# A nanobody against high-potential iron-sulfur protein

The target is high-potential iron-sulfur protein from Pseudomonadota: MPLTRRHFMILVTSVASTTVLPNGAQAAAPVLSENDPTALALGYKADASKVDKAKFSRYQSGQTCANCQLYQGAAGSEMGPCSTYGGKLVFAKGWCNAYVKKT

The starting nanobody, numbered sequentially along its chain, is: QVQLQESGGGLVQPGGSLRLSCAASGSISSINLAGWYRQTPGNQRELVATINSGGNTYYADSLKGRFTISRENAENTVYLQMNSLKPEDTAIYYCKYIQLHPTYPPEQYWGQGTQVTVSS

The predicted pose of the binder on its target:
Amino acid sequence: MPLTRRHFMILVTSVASTTVLPNGAQAAAPVLSENDPTALALGYKADASKVDKAKFSRYQSGQTCANCQLYQGAAGSEMGPCSTYGGKLVFAKGWCNAYVKKT
Amino acid sequence: QVQLQESGGGLVQPGGSLRLSCAASGSISSINLAGWYRQTPGNQRELVATINSGGNTYYADSLKGRFTISRENAENTVYLQMNSLKPEDTAIYYCKYIQLHPTYPPEQYWGQGTQVTVSS
């Protein structure tokens, strides 16, 4: 088992900083800004009624983060983590073009 | 248009480690979400971890501290390092990609799954 330290350390260290606790996201993940570059590209609004419907024409009334597959917040919560934004908090009443209806 | 191939599953003793790989081929969007899900018989697939194209990660609460997701964008490959494995981690592990677009609907792709069995 020679060189296992070298081979595995190189592969493992590309993932996450060892100084970042795995549970840091539980300790008040940041709230997603509507000005975040990815949020802008996907048209995220904290209030779905404010979505730019001319640019994001697939938006349909009733679509919100609360009923999106990628929303990880508890049912009935005002906001919760979204996988699209690495666990940053999105408003349950918001929307973006990553929307996938929860089944 | 996108094909996913998982590898790295198998049989391991409790307390052992495995590293799953998911190689994606085809046209990968610049904004995407990759992840791992797992499924036991009679249950729905459950989220394990996700990593977006910017490298930001999210982990299911039940798996905190034992699993690490990472990606190599030059190879379109996503990894799941699973340490301190327990019998309850026995499942089929599925890679998933979601391609995100400014105006088109998201495109979802699943791998065929790779079995992980943790047994003494």

All structures here are computed, and the effect of each mutation is inferred from how a prediction rates the interface, not from measurement.

## CDR2 and CDR3

Trial 1 combines Y58K and I98L. The binder's Y58, in CDR2, lies against target Q72, P81 and G87, while I98, in CDR3, rests on target L70. The variant ranks far lower than the starting design, with no reliable placement on the target. Lysine probably makes a poor substitute for a broad ring, though the differently branched leucine may contribute.

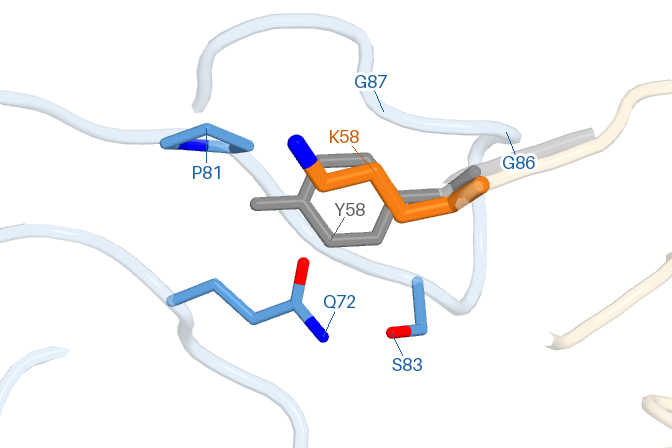
Y58K near target Q72, P81 and G87, with the old side chain gray, the new one orange and target residues blue. Here and below, any dashes link polar atoms that lie close in one sampled model; only those that persist from model to model count as bonds in the text.

Trial 2 pairs T57D, at a CDR2 residue that grazes target G86, with P106K, at a CDR3 proline seated on target A98 and V100. The modelled interaction gets much weaker, and the pose becomes uncertain. Proline offers a compact nonpolar surface and a restrained backbone, and a long, charged lysine may sacrifice both.

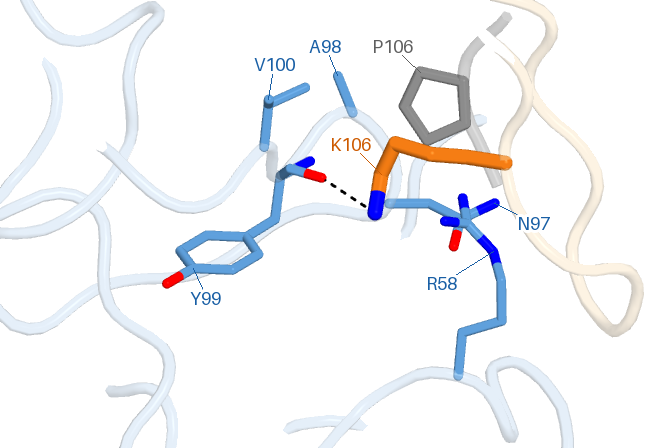
P106K beside target R58, A98 and V100.

## CDR3 along target N97 and A98

In trial 3 the mutations are L100M and P102S. Binder L100 nestles against the target's helical L42 and its A98, and P102 makes a backbone hydrogen bond to target N97. This design comes out behind in the prediction. M100 keeps the leucine's partners and adds target T84, and S102 keeps its bond, but the backbone bond from binder Y104 to N97 disappears. The more flexible replacements may loosen the loop.

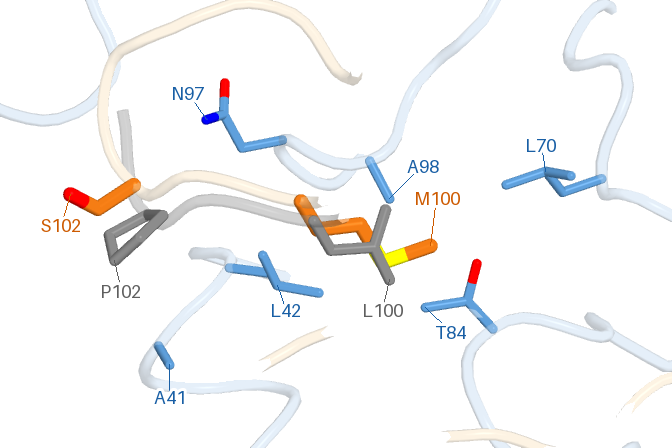
L100M and P102S with target L42, T84, N97 and A98.

Trial 4 makes P102L and Y104M, at CDR3 residues that both hydrogen-bond to target N97 through backbone. The calculation strongly disfavors the pair and finds no dependable pose. Backbone bonds can look indifferent to sequence, but the proline and tyrosine rings may set the shape that presents them.

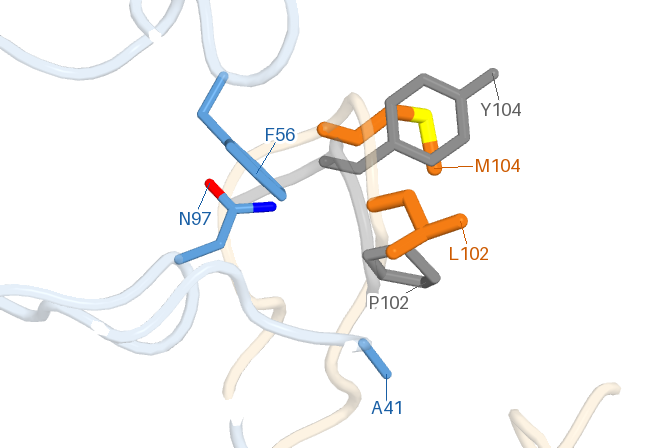
P102L and Y104M near target A41, F56 and N97.

P102I and P106L, in trial 5, replace the proline bonded to target N97 and the one lying on target A98 and V100. The variant is predicted to bind much more weakly, and its position is unresolved. Both replacements are hydrophobic, which suggests that nonpolar character alone cannot stand in for these prolines.

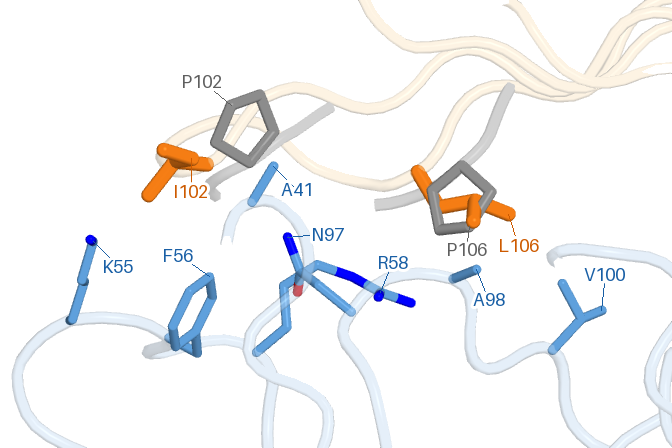
P102I and P106L among target R58, N97, A98 and V100.

## CDR2 around target G87, and the length of CDR3

Trial 6 shifts a tyrosine along CDR2 with T57Y and Y58L. Binder T57 only brushes target G86, whereas Y58 covers target Q72, P81 and G87. The result ranks far lower. Y57 gains no real contact, and L58 retains Q72 and G87 but trades P81 for S83. The nanobody moves, and its CDR1 residue L33 loses target T84. A flat ring at 58 may help fix the orientation of the whole binder.

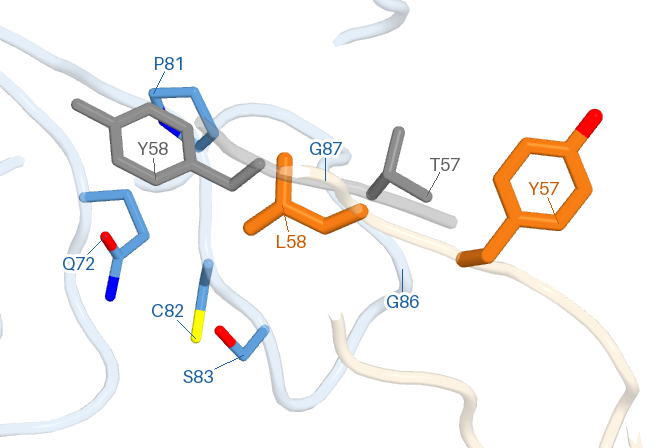
T57Y and Y58L facing target Q72, P81, S83, G86 and G87.

For trial 7, K96H alters the CDR3 lysine that hydrogen-bonds to target Q69, and P106W alters the proline on target A98 and V100. This combination falls far behind in the prediction, with no trustworthy complex. Histidine may be too short to reach Q69, and tryptophan too bulky for the proline's place.

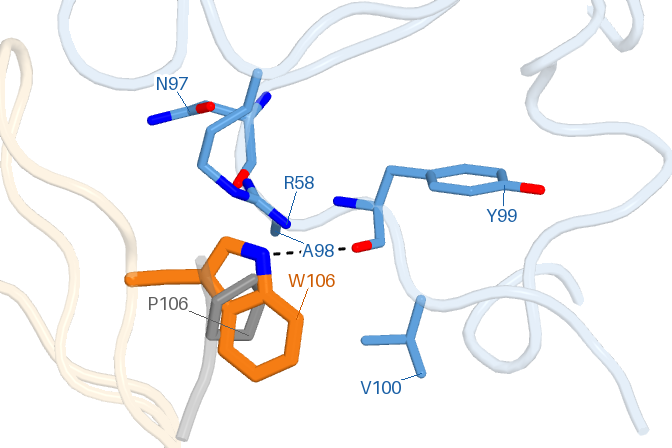
P106W next to target R58, A98 and V100.

Trial 8 brings Y58W to the binder residue on target Q72, P81 and G87, and L100H to the one on target L42 and A98. The modelled interaction weakens greatly, leaving the pose in doubt. The larger ring may not fit, or polar histidine may suit the nonpolar L42 patch badly, and this trial cannot tell which.

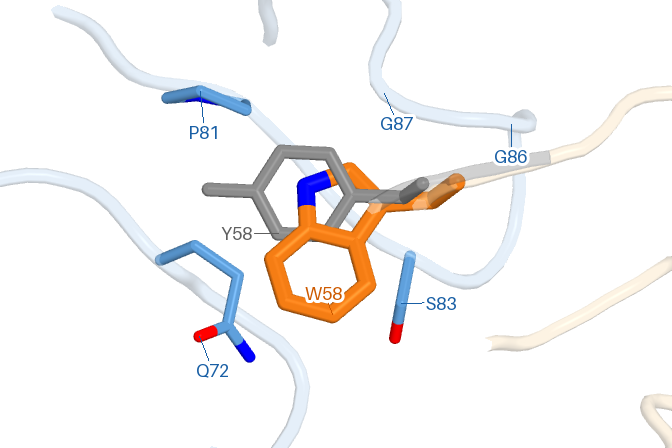
Y58W beside target Q72, P81 and G87.

## The CDR3 tip and CDR1

Trial 9 introduces H101Y and T103S. Binder H101 has a backbone hydrogen bond to target N97, and T103 skims target K55, R58 and N97. The variant ranks higher and becomes the best design so far, so both mutations carry forward. Y101 keeps the bond, and S103 just brushes N97. No new contact explains the gain, but the tip evidently accepts these changes with its prolines intact.

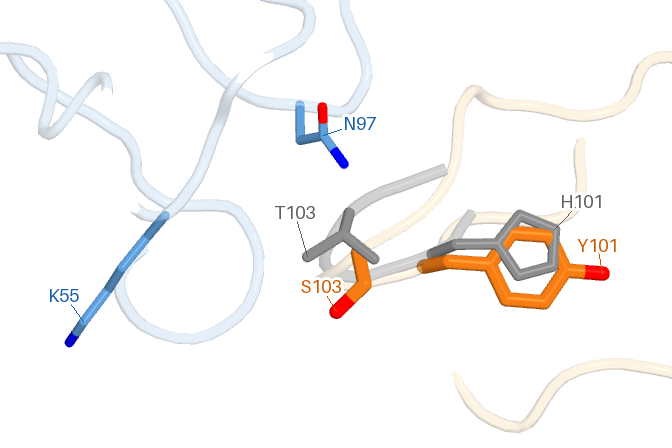
H101Y and T103S near target K55 and N97.

Trial 10 tests L33F, where CDR1 meets target L70, S83 and T84, together with P102R, at the proline bonded to target N97. It is heavily disfavored against the trial 9 design, and no convincing pose emerges. Phenylalanine may crowd the leucine's site, while arginine, like the earlier replacements at 102, gives up proline's backbone restraint.

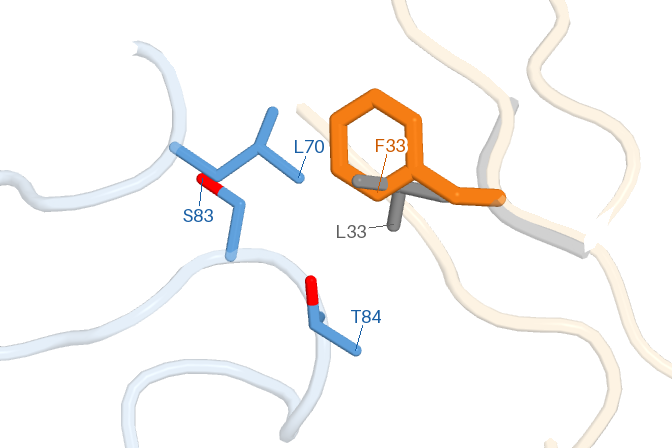
L33F overlaid on the earlier design's pose, with target L70, S83 and T84.

## The CDR2 edge and the return strand of CDR3

N56Y and T57G make up trial 11, and both original binder residues have only glancing contact with target G86. Predicted binding is much weaker. The new residues still only graze G86, yet the nanobody sits differently. The contacts give no clear reason, though glycine could make CDR2 less rigid.

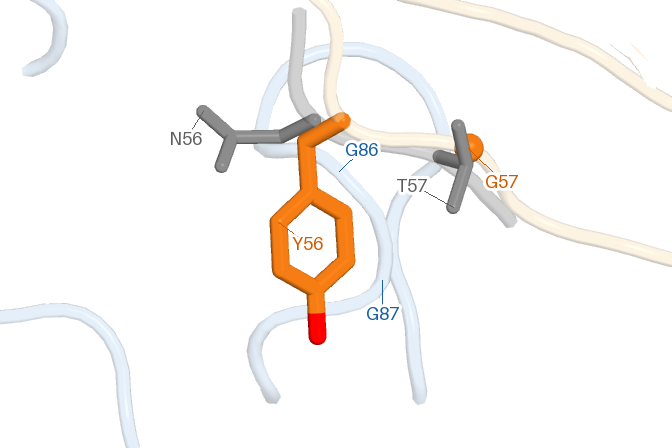
N56Y and T57G alongside target G86 and G87.

Trial 12 again uses T57G, at the fringe by target G86, now with P106E at the proline on target A98 and V100. The design ranks far lower and cannot be placed with confidence. Carboxylate is a poor chemical match for those nonpolar residues, but T57G was also in the previous variant and could share the cost.

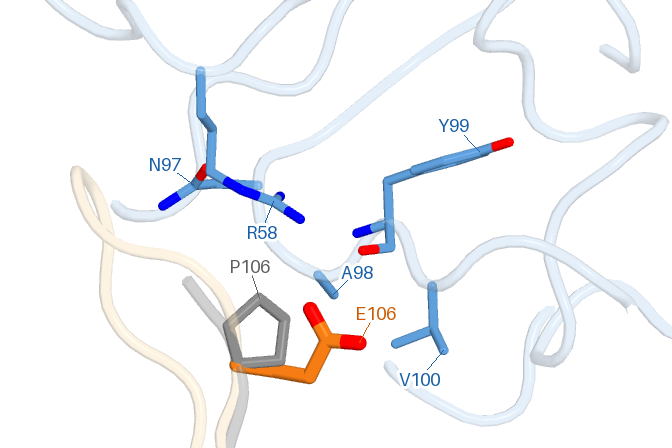
P106E superposed on the earlier design's pose, near target R58, A98 and V100.

In trial 13, P106A shrinks the residue on target A98 and V100, and Q108E charges a CDR3 glutamine that also leans on V100. The pair comes out far behind in the prediction, without a settled pose. Alanine is unlikely to clash, so lost proline contact and stiffness, or the new charge beside V100, seem likelier causes.

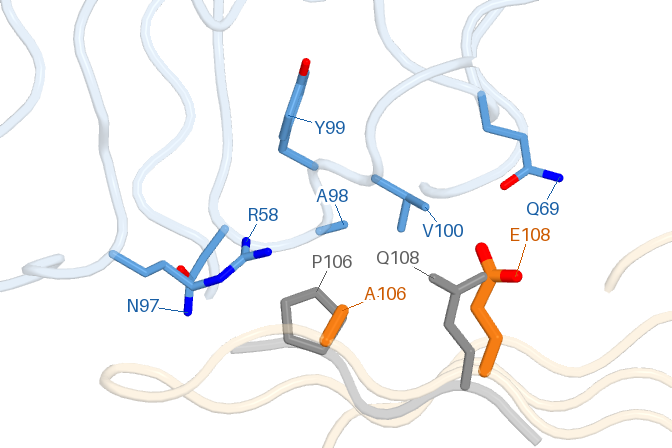
P106A and Q108E with target Q69, A98 and V100.

## From target L70 to the N97 loop

Trial 14 applies I98V to the binder residue resting on target L70, and S103T, which restores the original threonine, to the one brushing target N97. The modelled interaction gets stronger, and this replaces trial 9 as the best design so far, retaining Y101. V98 has no consistent target contact, and T103 again skims target K55, R58 and N97. Contact between position 98 and L70 thus appears dispensable, though the contacts do not explain the gain and neither mutation is isolated.

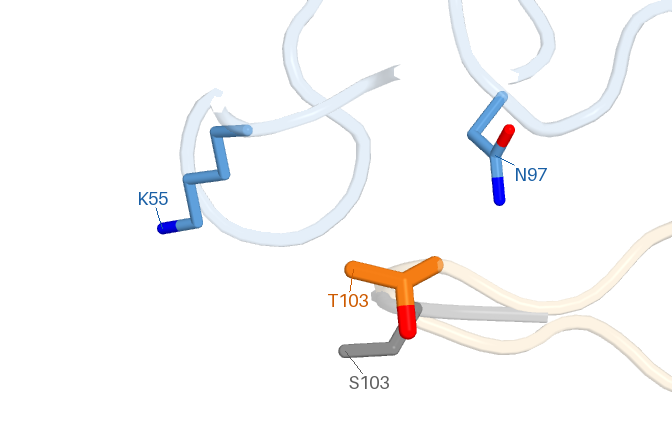
S103T close to target K55 and N97.

Trial 15 combines L33F and L100R, changing the leucine on target L70, S83 and T84 and the leucine on target L42 and A98. Against the trial 14 design it ranks far lower, with no credible binding arrangement. Arginine would bring charge into a nonpolar contact, and phenylalanine may again be too large.

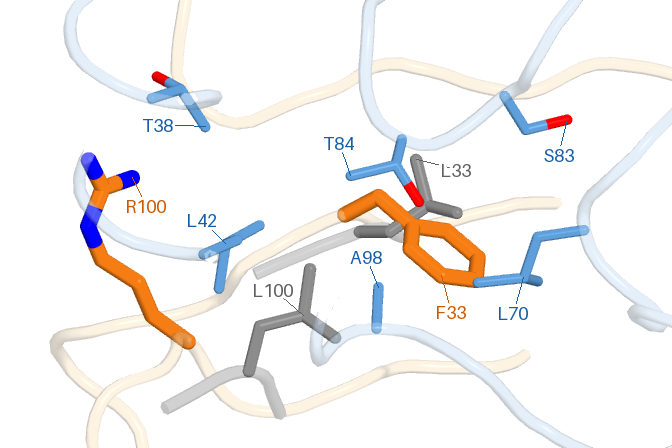
L33F and L100R laid onto the earlier design's pose, among target L42, L70, T84 and A98.

Trial 16 takes N52F at the CDR2 asparagine that hydrogen-bonds to the backbone of target T84, and P102M at the proline bonded to target N97. The calculation disfavors it by a wide margin and leaves the pose undetermined. A phenyl ring cannot supply asparagine's hydrogen bond, and methionine may leave the CDR3 tip too mobile.

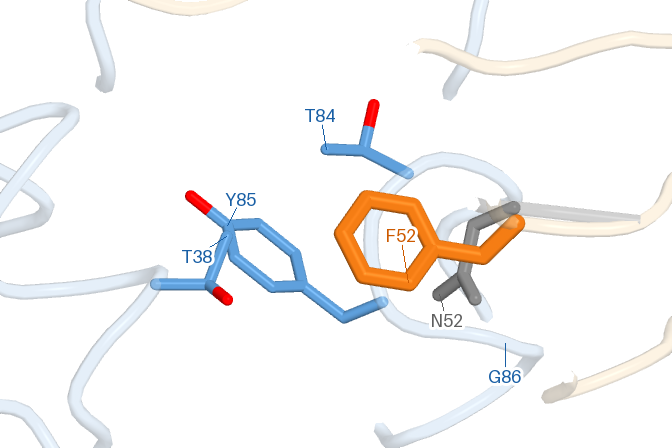
N52F mapped onto the earlier design's pose, by target T84, Y85 and G86.

Trial 17 has T103E, at the threonine skimming target K55, R58 and N97, and Q108T, at the glutamine on target V100. The variant is predicted to bind more weakly. E103 only grazes K55 and N97, forming no salt bridge despite the basic neighbors, and T108 has no lasting target contact. Threonine may simply be too short to reach V100.

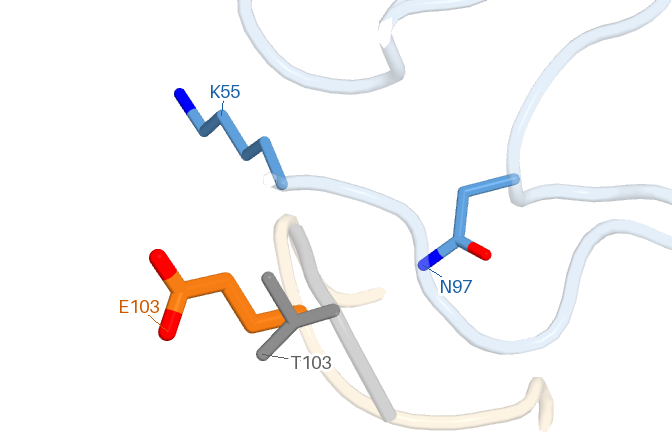
T103E near target K55 and N97.

With L100T and P106I, trial 18 puts β-branched residues in place of the leucine on target L42 and A98 and the proline on target A98 and V100. The modelled interaction is far weaker, and the placement is unreliable. Threonine offers less reach and less nonpolar surface than leucine, and isoleucine lacks the ring that may brace the loop.

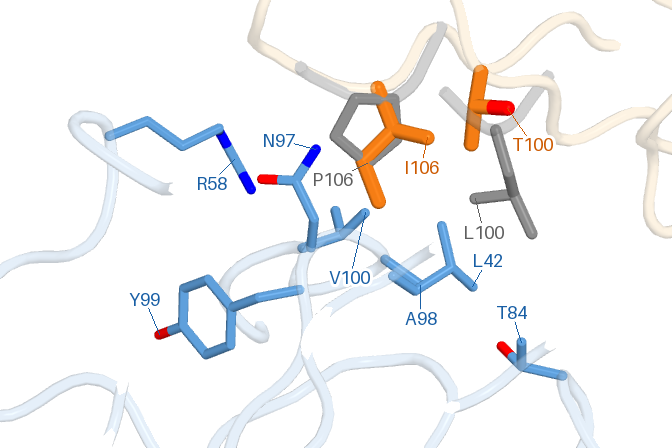
L100T and P106I shown on the earlier design's pose, with target L42, A98 and V100.

## The whole interface

The best design overall comes from trial 14 and differs from the start by I98V and H101Y. It ranks far higher than the starting nanobody and has a confidently predicted interface.

Its sequence is: QVQLQESGGGLVQPGGSLRLSCAASGSISSINLAGWYRQTPGNQRELVATINSGGNTYYADSLKGRFTISRENAENTVYLQMNSLKPEDTAIYYCKYVQLYPTYPPEQYWGQGTQVTVSS

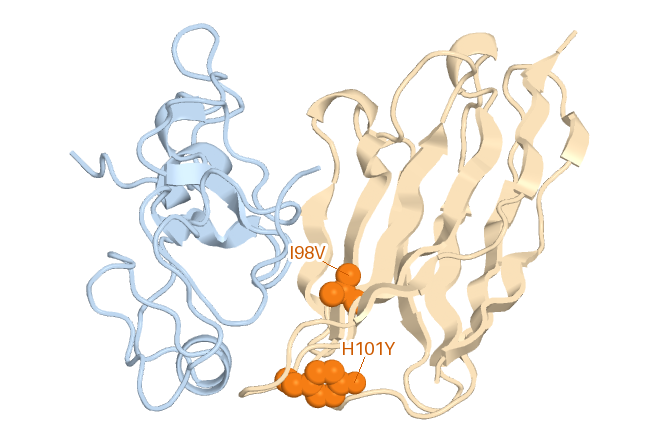
The final complex, with the target pale blue, the binder pale orange and side chains that differ from the start as orange spheres.

## What this target wants from a binder

The predictions favor a CDR3 that holds its shape against the target's N97–V100 loop. Binder Y101, P102 and Y104 make backbone hydrogen bonds to N97, P105 lies on target R58, P106 on target A98 and V100, and Q108 on target V100. Binder L100 supplies an aliphatic contact with target L42 and A98. Every variant replacing P102, P106 or L100 ranks lower, although each carries a second mutation, so the evidence is cumulative.

On the other side, the calculations favor leucine at binder 33 against target L70, S83 and T84, a small T50 on target S83, and a hydrogen-bonding N52 at the T84 backbone. Tyrosine at binder 58 covers target Q72, P81 and G87, with framework L47 also meeting Q72.

The favored changes are modest ones, tyrosine at 101 and valine at 98, alongside the original T103. The predictions argue against losing the prolines at 102 and 106, adding charge or bulk to the nonpolar contacts, and treating CDR2 positions 56 and 57 as free to change just because they make so little contact.